# Substitutions in a nanobody against a bacterial toxin

The target was a bacterial cytotoxic translational repressor of a toxin-antitoxin stability system: MVKIQKILEKKEIVIELKKRDLIKQYRKAKQYLLQGNTLQTKFKERHPKGSGIWYFRINKQYRALGVFNDEGDLIIFKIDNHQ

The starting binder was a nanobody (VHH) of 120 residues: EVQLVESGGGVVQPGRSLRLSCAASGFTFSSYLMHWVRQAPGKGLEWIGWIFSGGITHYNPSLKSLVTISRDDSTNTLYLQMNSLRAEDTAIYYCARDTLFGPGIEFDYWGKGTLVTVSS

The two are predicted to dock like this:
């Protein structure tokens, strides 16, 4: 089980979430992840295993991509259209 | 137009060190996760590692002790430092840009590569 200390966003991510009207859904997904609920968010590592690049579901269409820093914080750097 | 140009390859003796460079242009370099990959003669591609902005790195565990990846976002340049080189490190070395798309790692652009030959 991957432990997440904090979830931090690059500056442009907040702008992108507003542009796509995703702020509320993103905040809910973030809360689930910080509570350890990986099933609700489909929190997964990109193939292959050990890649170190992770994603989780915001809704049916969008997901967020992130990487961990040395403190165990997940740094979100991309919002991706899953479709 | 996205361009990635590797340099710094050449012939080196076993046990020596070598630093490779990758000059990037045509995109916002600081926004992308960048990779180094190599291909030894007659073999498939071997992933070396990636680097994200702010210096966050991740390495192939089998190569982690031999390599260091760095980037300079002010000059749009990616670096690969290799130490204690061995004959099996002979390969063409490529820098590659992550698509940032899909459930697996994929590259949308990479360079022509730079040849490193480790020979006594």
């Amino acid at each position: 089980m991957v432990k997440i200390q904090k979830i931090l966003e690059k500056k442009e991510i907040v702008i992108e979430l507003k542009k796509r009207d995703l702020i509320k859904q993103y905040r809910k997904a973030k809360q689930y992840l910080l509570q350890g609920n990986t099933l609700q968010t489909k929190f997964k590592e990109r193939h292959p295993k050990g890649s170190g690049i992770w994603y989780f579901r915001i809704n049916k269409q969008y997901r967020a991509l992130g990487v961990f820093n040395d403190e165990g914080d997940l740094i979100i750097f991309k919002i991706d259209n899953h479709q | 137009e996205v361009q990635l140009v590797e340099s710094g390859g050449g012939v080196v003796q076993p046990g020596r060190s070598l630093r490779l460079s990758c000059a990037a242009s045509g995109f916002t370099f600081s926004s992308y996760l960048m990779h180094w990959v190599r291909q030894a003669p007659g073999k498939g591609l071997e992933w070396i590692g990636w680097i994200f902005s702010g210096g966050i790195t991740h390495y192939n565990p089998s190569l982690k002790s031999l390599v260091t990846i760095s980037r300079d976002d002010s000059t749009n340049t990616l670096y690969l430092q290799m130490n204690s080189l061995r004959a099996e490190d002979t390969a063409i070395y490529y820098c590659a840009r992550d698509t940032l798309f899909g459930p697996g790692i994929e590259f949308d652009y990479w360079g022509k590569g730079t040849l490193v030959t480790v020979s006594s």

The site comprised target strands bearing R63, V67, F77, K78, D80 and N81, together with loop residues including K10, R46, H47 and G50 to I53. The nanobody met it mainly through its CDR2 and CDR3 loops. Numbering is sequential along each chain and follows no antibody scheme. All structures and outcomes here were computed, and none was measured.

## H58F/F101K

Against the starting design, the predicted binding outcome for H58F/F101K was a gain. In CDR3, K101 kept the backbone hydrogen bond to target R46, while its long, positive side chain added a salt bridge with D80 and a hydrogen bond to the N81 backbone. In CDR2, F58 still lay against target S51 and G52 but lacked histidine's hydrogen bond to G50. The new charge pair was a plausible cause, although neither substitution was tested alone. Both were carried forward.

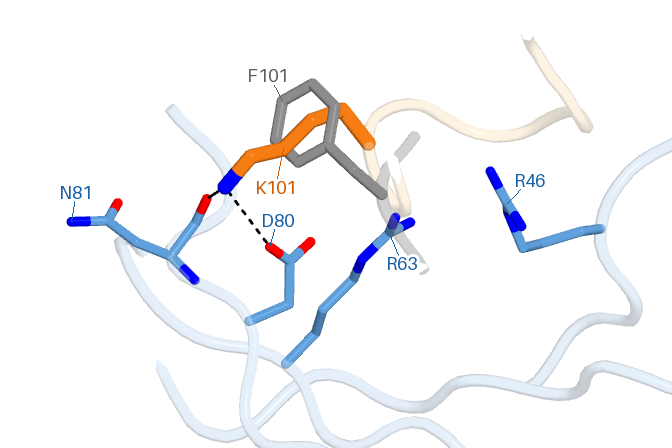
F101K beside target R46, R63, D80 and N81, with the old side chain gray, the new one orange and target residues blue. In every panel, a dashed line is a polar contact in that particular model; a bond that most other predictions lack is treated as absent in the text.

## P103Q/G104L

The P103Q/G104L change was about neutral for predicted binding and was not kept. Both CDR3 positions preserved their backbone hydrogen bonds, to target H47 and R46 respectively. Their new side chains reached target Y55 and H47 without evident benefit.

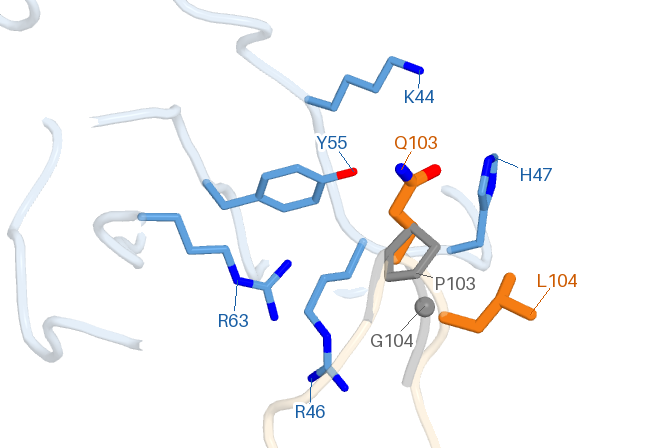
P103Q/G104L beside target K44, R46, H47, Y55 and R63.

## I56Y

Built from the best design so far, the I56Y variant was predicted to be the weaker binder. Isoleucine at this CDR2 position had rested against target K10 and F77, whereas tyrosine met N69, and binder W50 also lost contact with F77. The ring was perhaps too bulky for the original space.

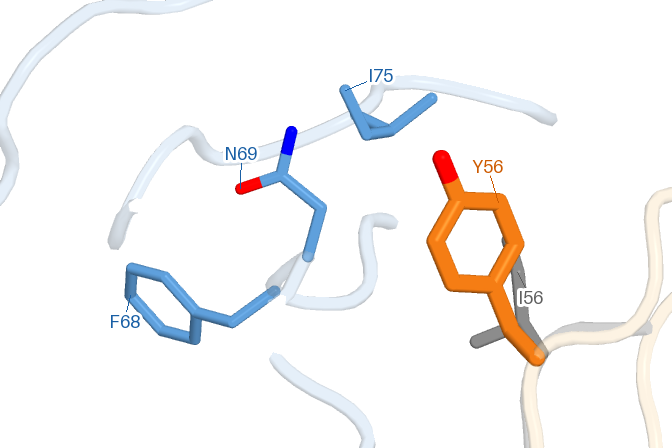
I56Y beside target F68, N69 and I75, with the old binder laid onto the new pose.

## D98Y

For D98Y, the computed outcome was a large loss of binding. The CDR3 aspartate had formed a salt bridge with target R46, which a neutral ring cannot supply. The variant could not be placed reliably on the target, so its contacts were unknown.

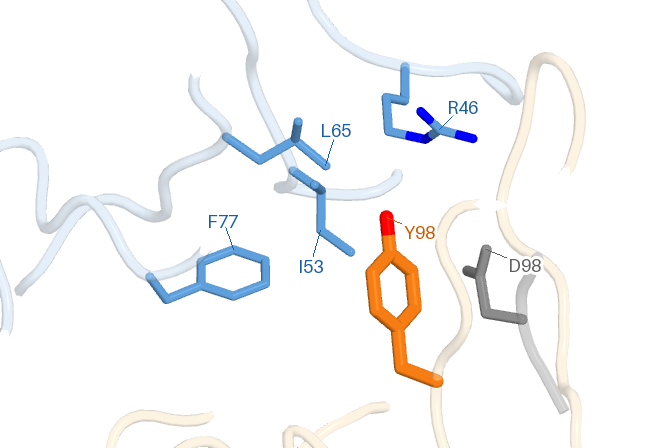
D98Y beside target R46, I53, L65 and F77.

## L100G

The L100G substitution helped predicted binding and was carried forward. This CDR3 position bonded to target R63 through its backbone both before and after, and binder I105 gained contact with target I53. Leucine's side chain had no steady partner in the best design so far, so the small, flexible glycine may have let the loop settle at little cost.

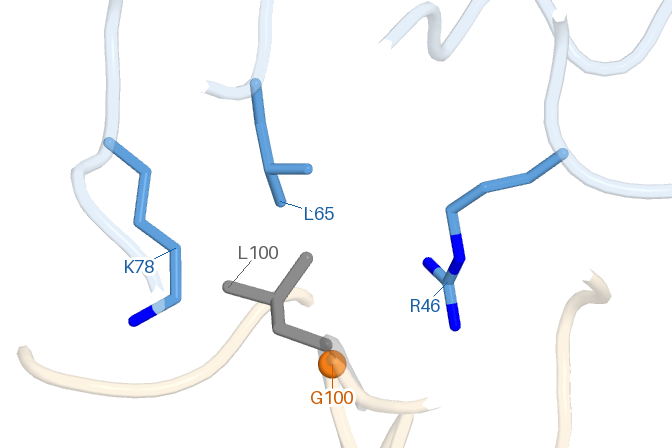
L100G beside target R46, L65 and K78.

## W50M/F52H/P103D

The W50M/F52H/P103D variant was modelled as a far weaker binder, with no dependable bound structure. In CDR2, W50 had bonded to the target S51 backbone and covered I53, V67 and F77, while binder F52 lay against target F77 and K78. In CDR3, P103 had held target H47. Shrinking the aromatic surface over a hydrophobic patch may have mattered, but the three effects could not be separated.

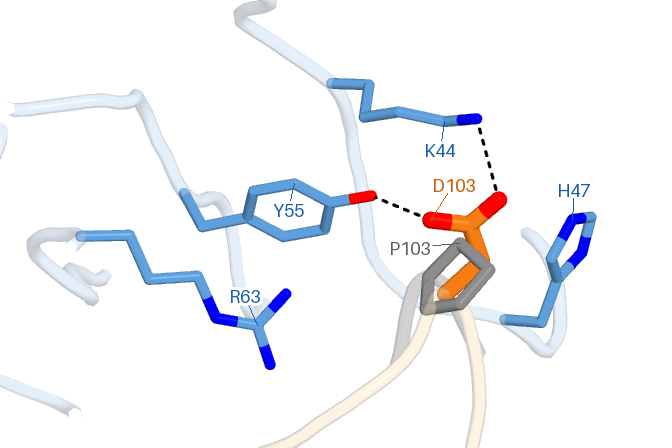
P103D beside target K44, H47, Y55 and R63.

## D98G

Relative to the best design so far, D98G brought a large predicted loss. The salt bridge to target R46 was no longer possible, and the binder's placement was uncertain. Since glycine adds no bulk, the missing negative charge was the likeliest explanation shared with D98Y.

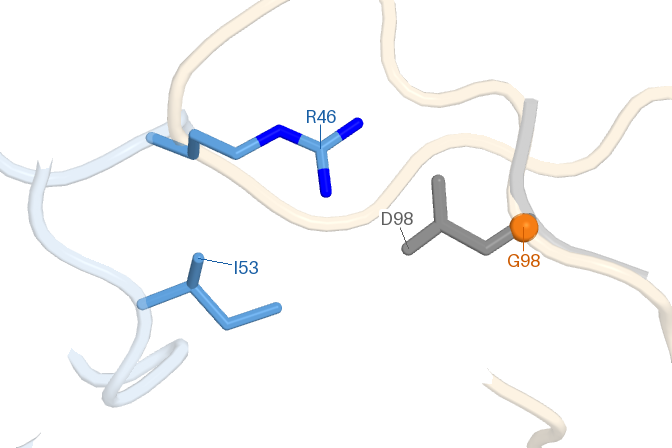
D98G beside target R46 and I53, with the variant laid onto the earlier design's pose.

## F52Y/T99D/G104E

The F52Y/T99D/G104E change left expected binding much the same and was set aside. Y52 preserved the aromatic contact of CDR2 with target F77 and K78. In CDR3, position 99 went from grazing target R46 to grazing K78, and E104 kept its backbone bond to target R46 while adding contact with H47.

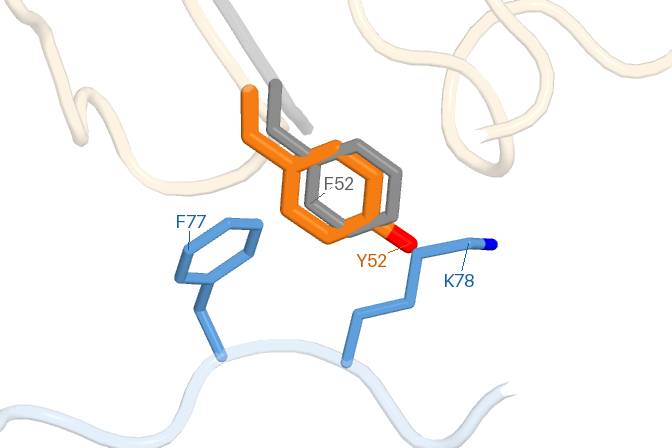
F52Y beside target F77 and K78.

## L33I/I56V/T57L

Made from the best design so far, L33I/I56V/T57L was the stronger binder in prediction. In CDR1, I33 touched target I53 as well as F77, where leucine had met only F77. In CDR2, V56 stayed against target K10 and F77, L57 brushed target V67 where threonine had no steady contact, and binder G54 gained a backbone bond to target K10. A closer hydrophobic fit may explain the gain, though no single substitution could be credited. All three were kept.

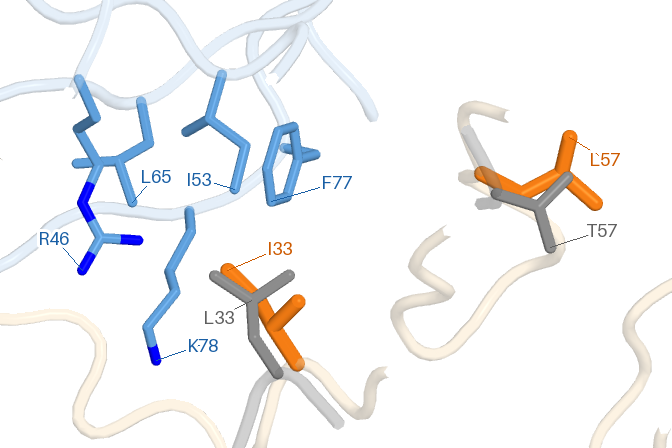
L33I/T57L with target R46, I53, L65, F77 and K78.

## S31R/F58L/D98R

The modelled outcome for S31R/F58L/D98R was a large loss, and no reliable complex emerged. Previously, S31 in CDR1 had made a backbone bond to target K78, and F58 in CDR2 had covered target S51 and G52. D98R reversed the charge facing target R46, making repulsion a reasonable suspect, though the other substitutions may have contributed.

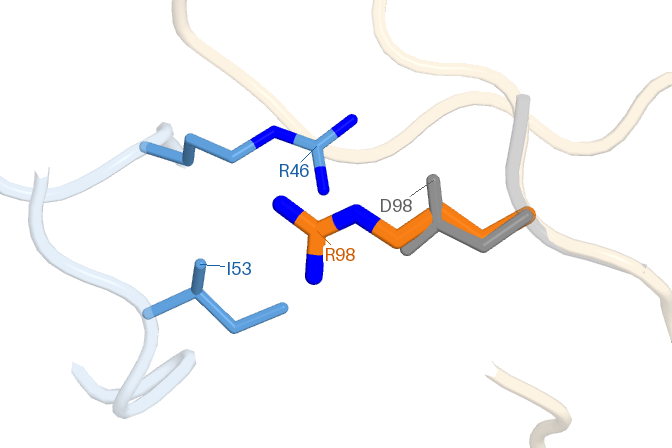
D98R beside target R46 and I53, with the variant laid onto the earlier design's pose.

## V56D

The V56D substitution hurt predicted binding. The CDR2 aspartate formed a salt bridge with target K10 and still touched F77, but binder S31 lost its bond to target K78. The cost of drawing a carboxylate out of water beside an aromatic ring may have outweighed the new charge pair.

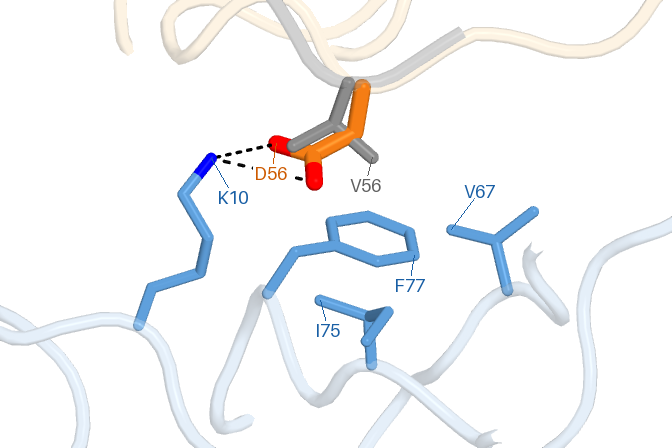
V56D beside target K10, V67, I75 and F77.

## I105D

The I105D variant was computed to bind far more weakly than the best design so far. Isoleucine had lain against target R46 and S51 and paired with the H47 backbone, whereas aspartate made no lasting contact. Elsewhere in CDR3, G100 and G102 lost their bonds to target R63, and P103 its backbone pairing with target H47. Binder E106 now met target H47 and P48, suggesting that the loop had shifted without its hydrophobic anchor.

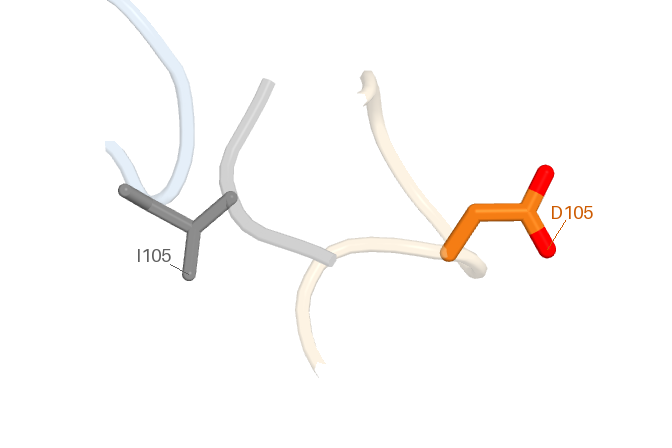
I105D with the old binder laid onto the new pose and no target residue drawn.

## G100Q/P103Y

For G100Q/P103Y, the predicted result was a large loss. Q100 touched target K78 in place of glycine's backbone bond to R63, while Y103 kept its bonds to target H47 but leaned on Y55. Between them in CDR3, K101 lost its links to target D80 and N81. Either larger side chain may have displaced the lysine.

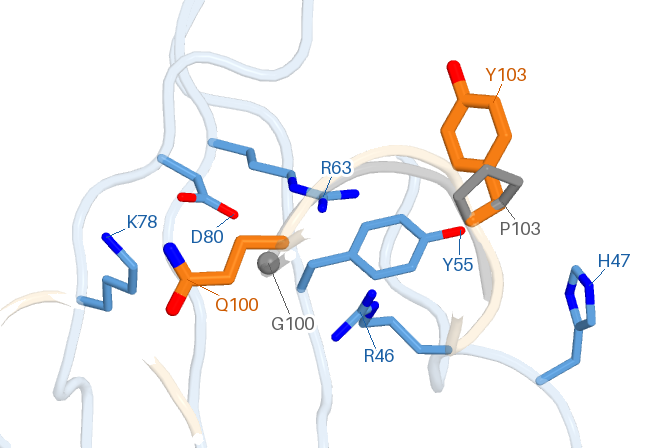
G100Q/P103Y beside target R46, H47, Y55, R63, K78 and D80.

## G104P

The G104P substitution weakened modelled binding. Proline only skimmed target R46 and H47, losing glycine's backbone bond to R46, and nearby binder G100 and G102 released target R63. Leucine and glutamate had been tolerated here in combinations, so proline's rigid backbone or missing amide hydrogen was a likelier cause than its size.

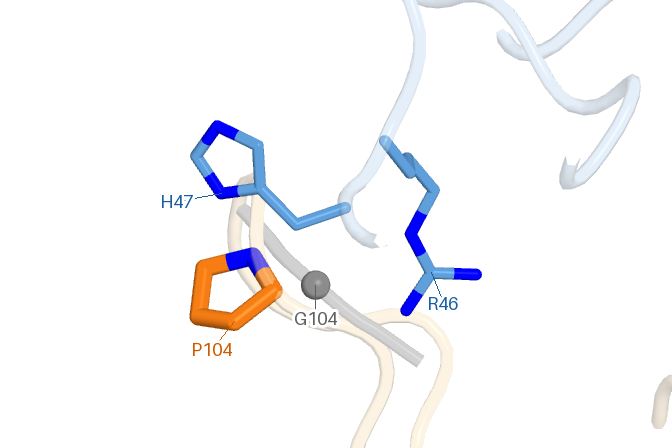
G104P beside target R46 and H47.

## I33Q/D98Q/P103Q

The I33Q/D98Q/P103Q variant was expected to be a much weaker binder. In CDR1, polar Q33 scarcely reached target I53 and F77. In CDR3, neutral Q98 lost the salt bridge to target R46, while Q103 retained backbone pairing with target H47. The result agreed with the other trials at position 98 without isolating that position.

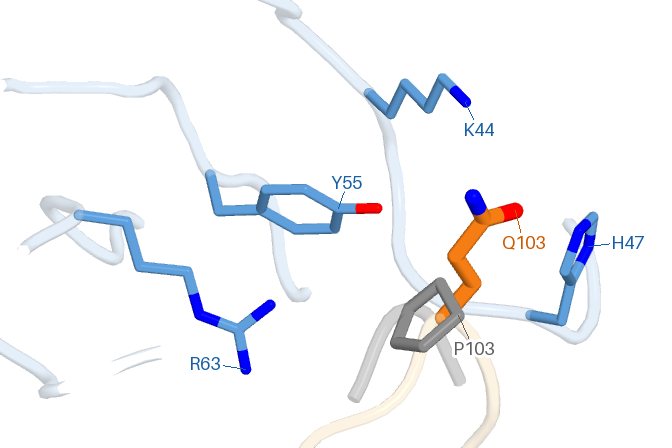
P103Q beside target K44, H47, Y55 and R63.

## K101Y/G102W/I105H

Compared with the best design so far, K101Y/G102W/I105H gave a large loss in predicted binding. These CDR3 substitutions removed the charge paired with target D80, enlarged a glycine bonded to target R63, and replaced the aliphatic side chain against target R46 and S51. The modelled complex was too uncertain to show which mattered most.

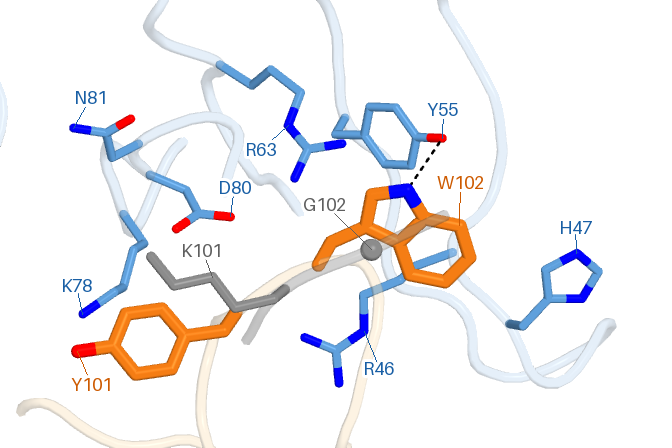
K101Y/G102W beside target R46, H47, Y55, R63, K78, D80 and N81.

## L33I/I56V/T57L/H58F/L100G/F101K

The best design overall combined these six substitutions and was predicted, with a confidently modelled interface, to bind far better than the starting nanobody: EVQLVESGGGVVQPGRSLRLSCAASGFTFSSYIMHWVRQAPGKGLEWIGWIFSGGVLFYNPSLKSLVTISRDDSTNTLYLQMNSLRAEDTAIYYCARDTGKGPGIEFDYWGKGTLVTVSS

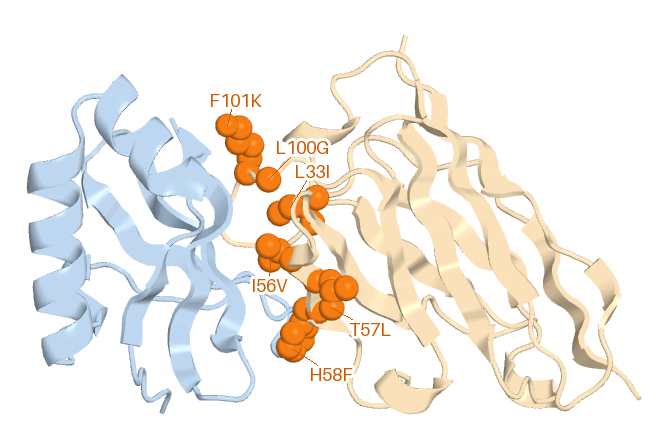
The whole final complex, with the target pale blue, the binder pale orange and side chains that differ from the start as orange spheres.

## What the target wanted from a binder

The predictions favored a CDR3 whose backbone bonded to target R46, H47 and R63. Its best-supported side chains were the acidic D98, paired with target R46, and the hydrophobic I105. Glycine was preferred to leucine at binder position 100, and K101 supplied a positive partner for target D80, although its effect was never isolated. Over target I53, V67 and F77, the favored binder presented aromatic W50 and F52 and the branched aliphatic I33 and V56, with F58 against target S51 and G52. Most of that evidence came from combined substitutions.

The predictions disfavored losing the binder's negative charge at 98, placing aspartate at 56 or 105, and introducing tyrosine at 56 or proline at 104. Added contacts, even a salt bridge, did not by themselves ensure better predicted binding.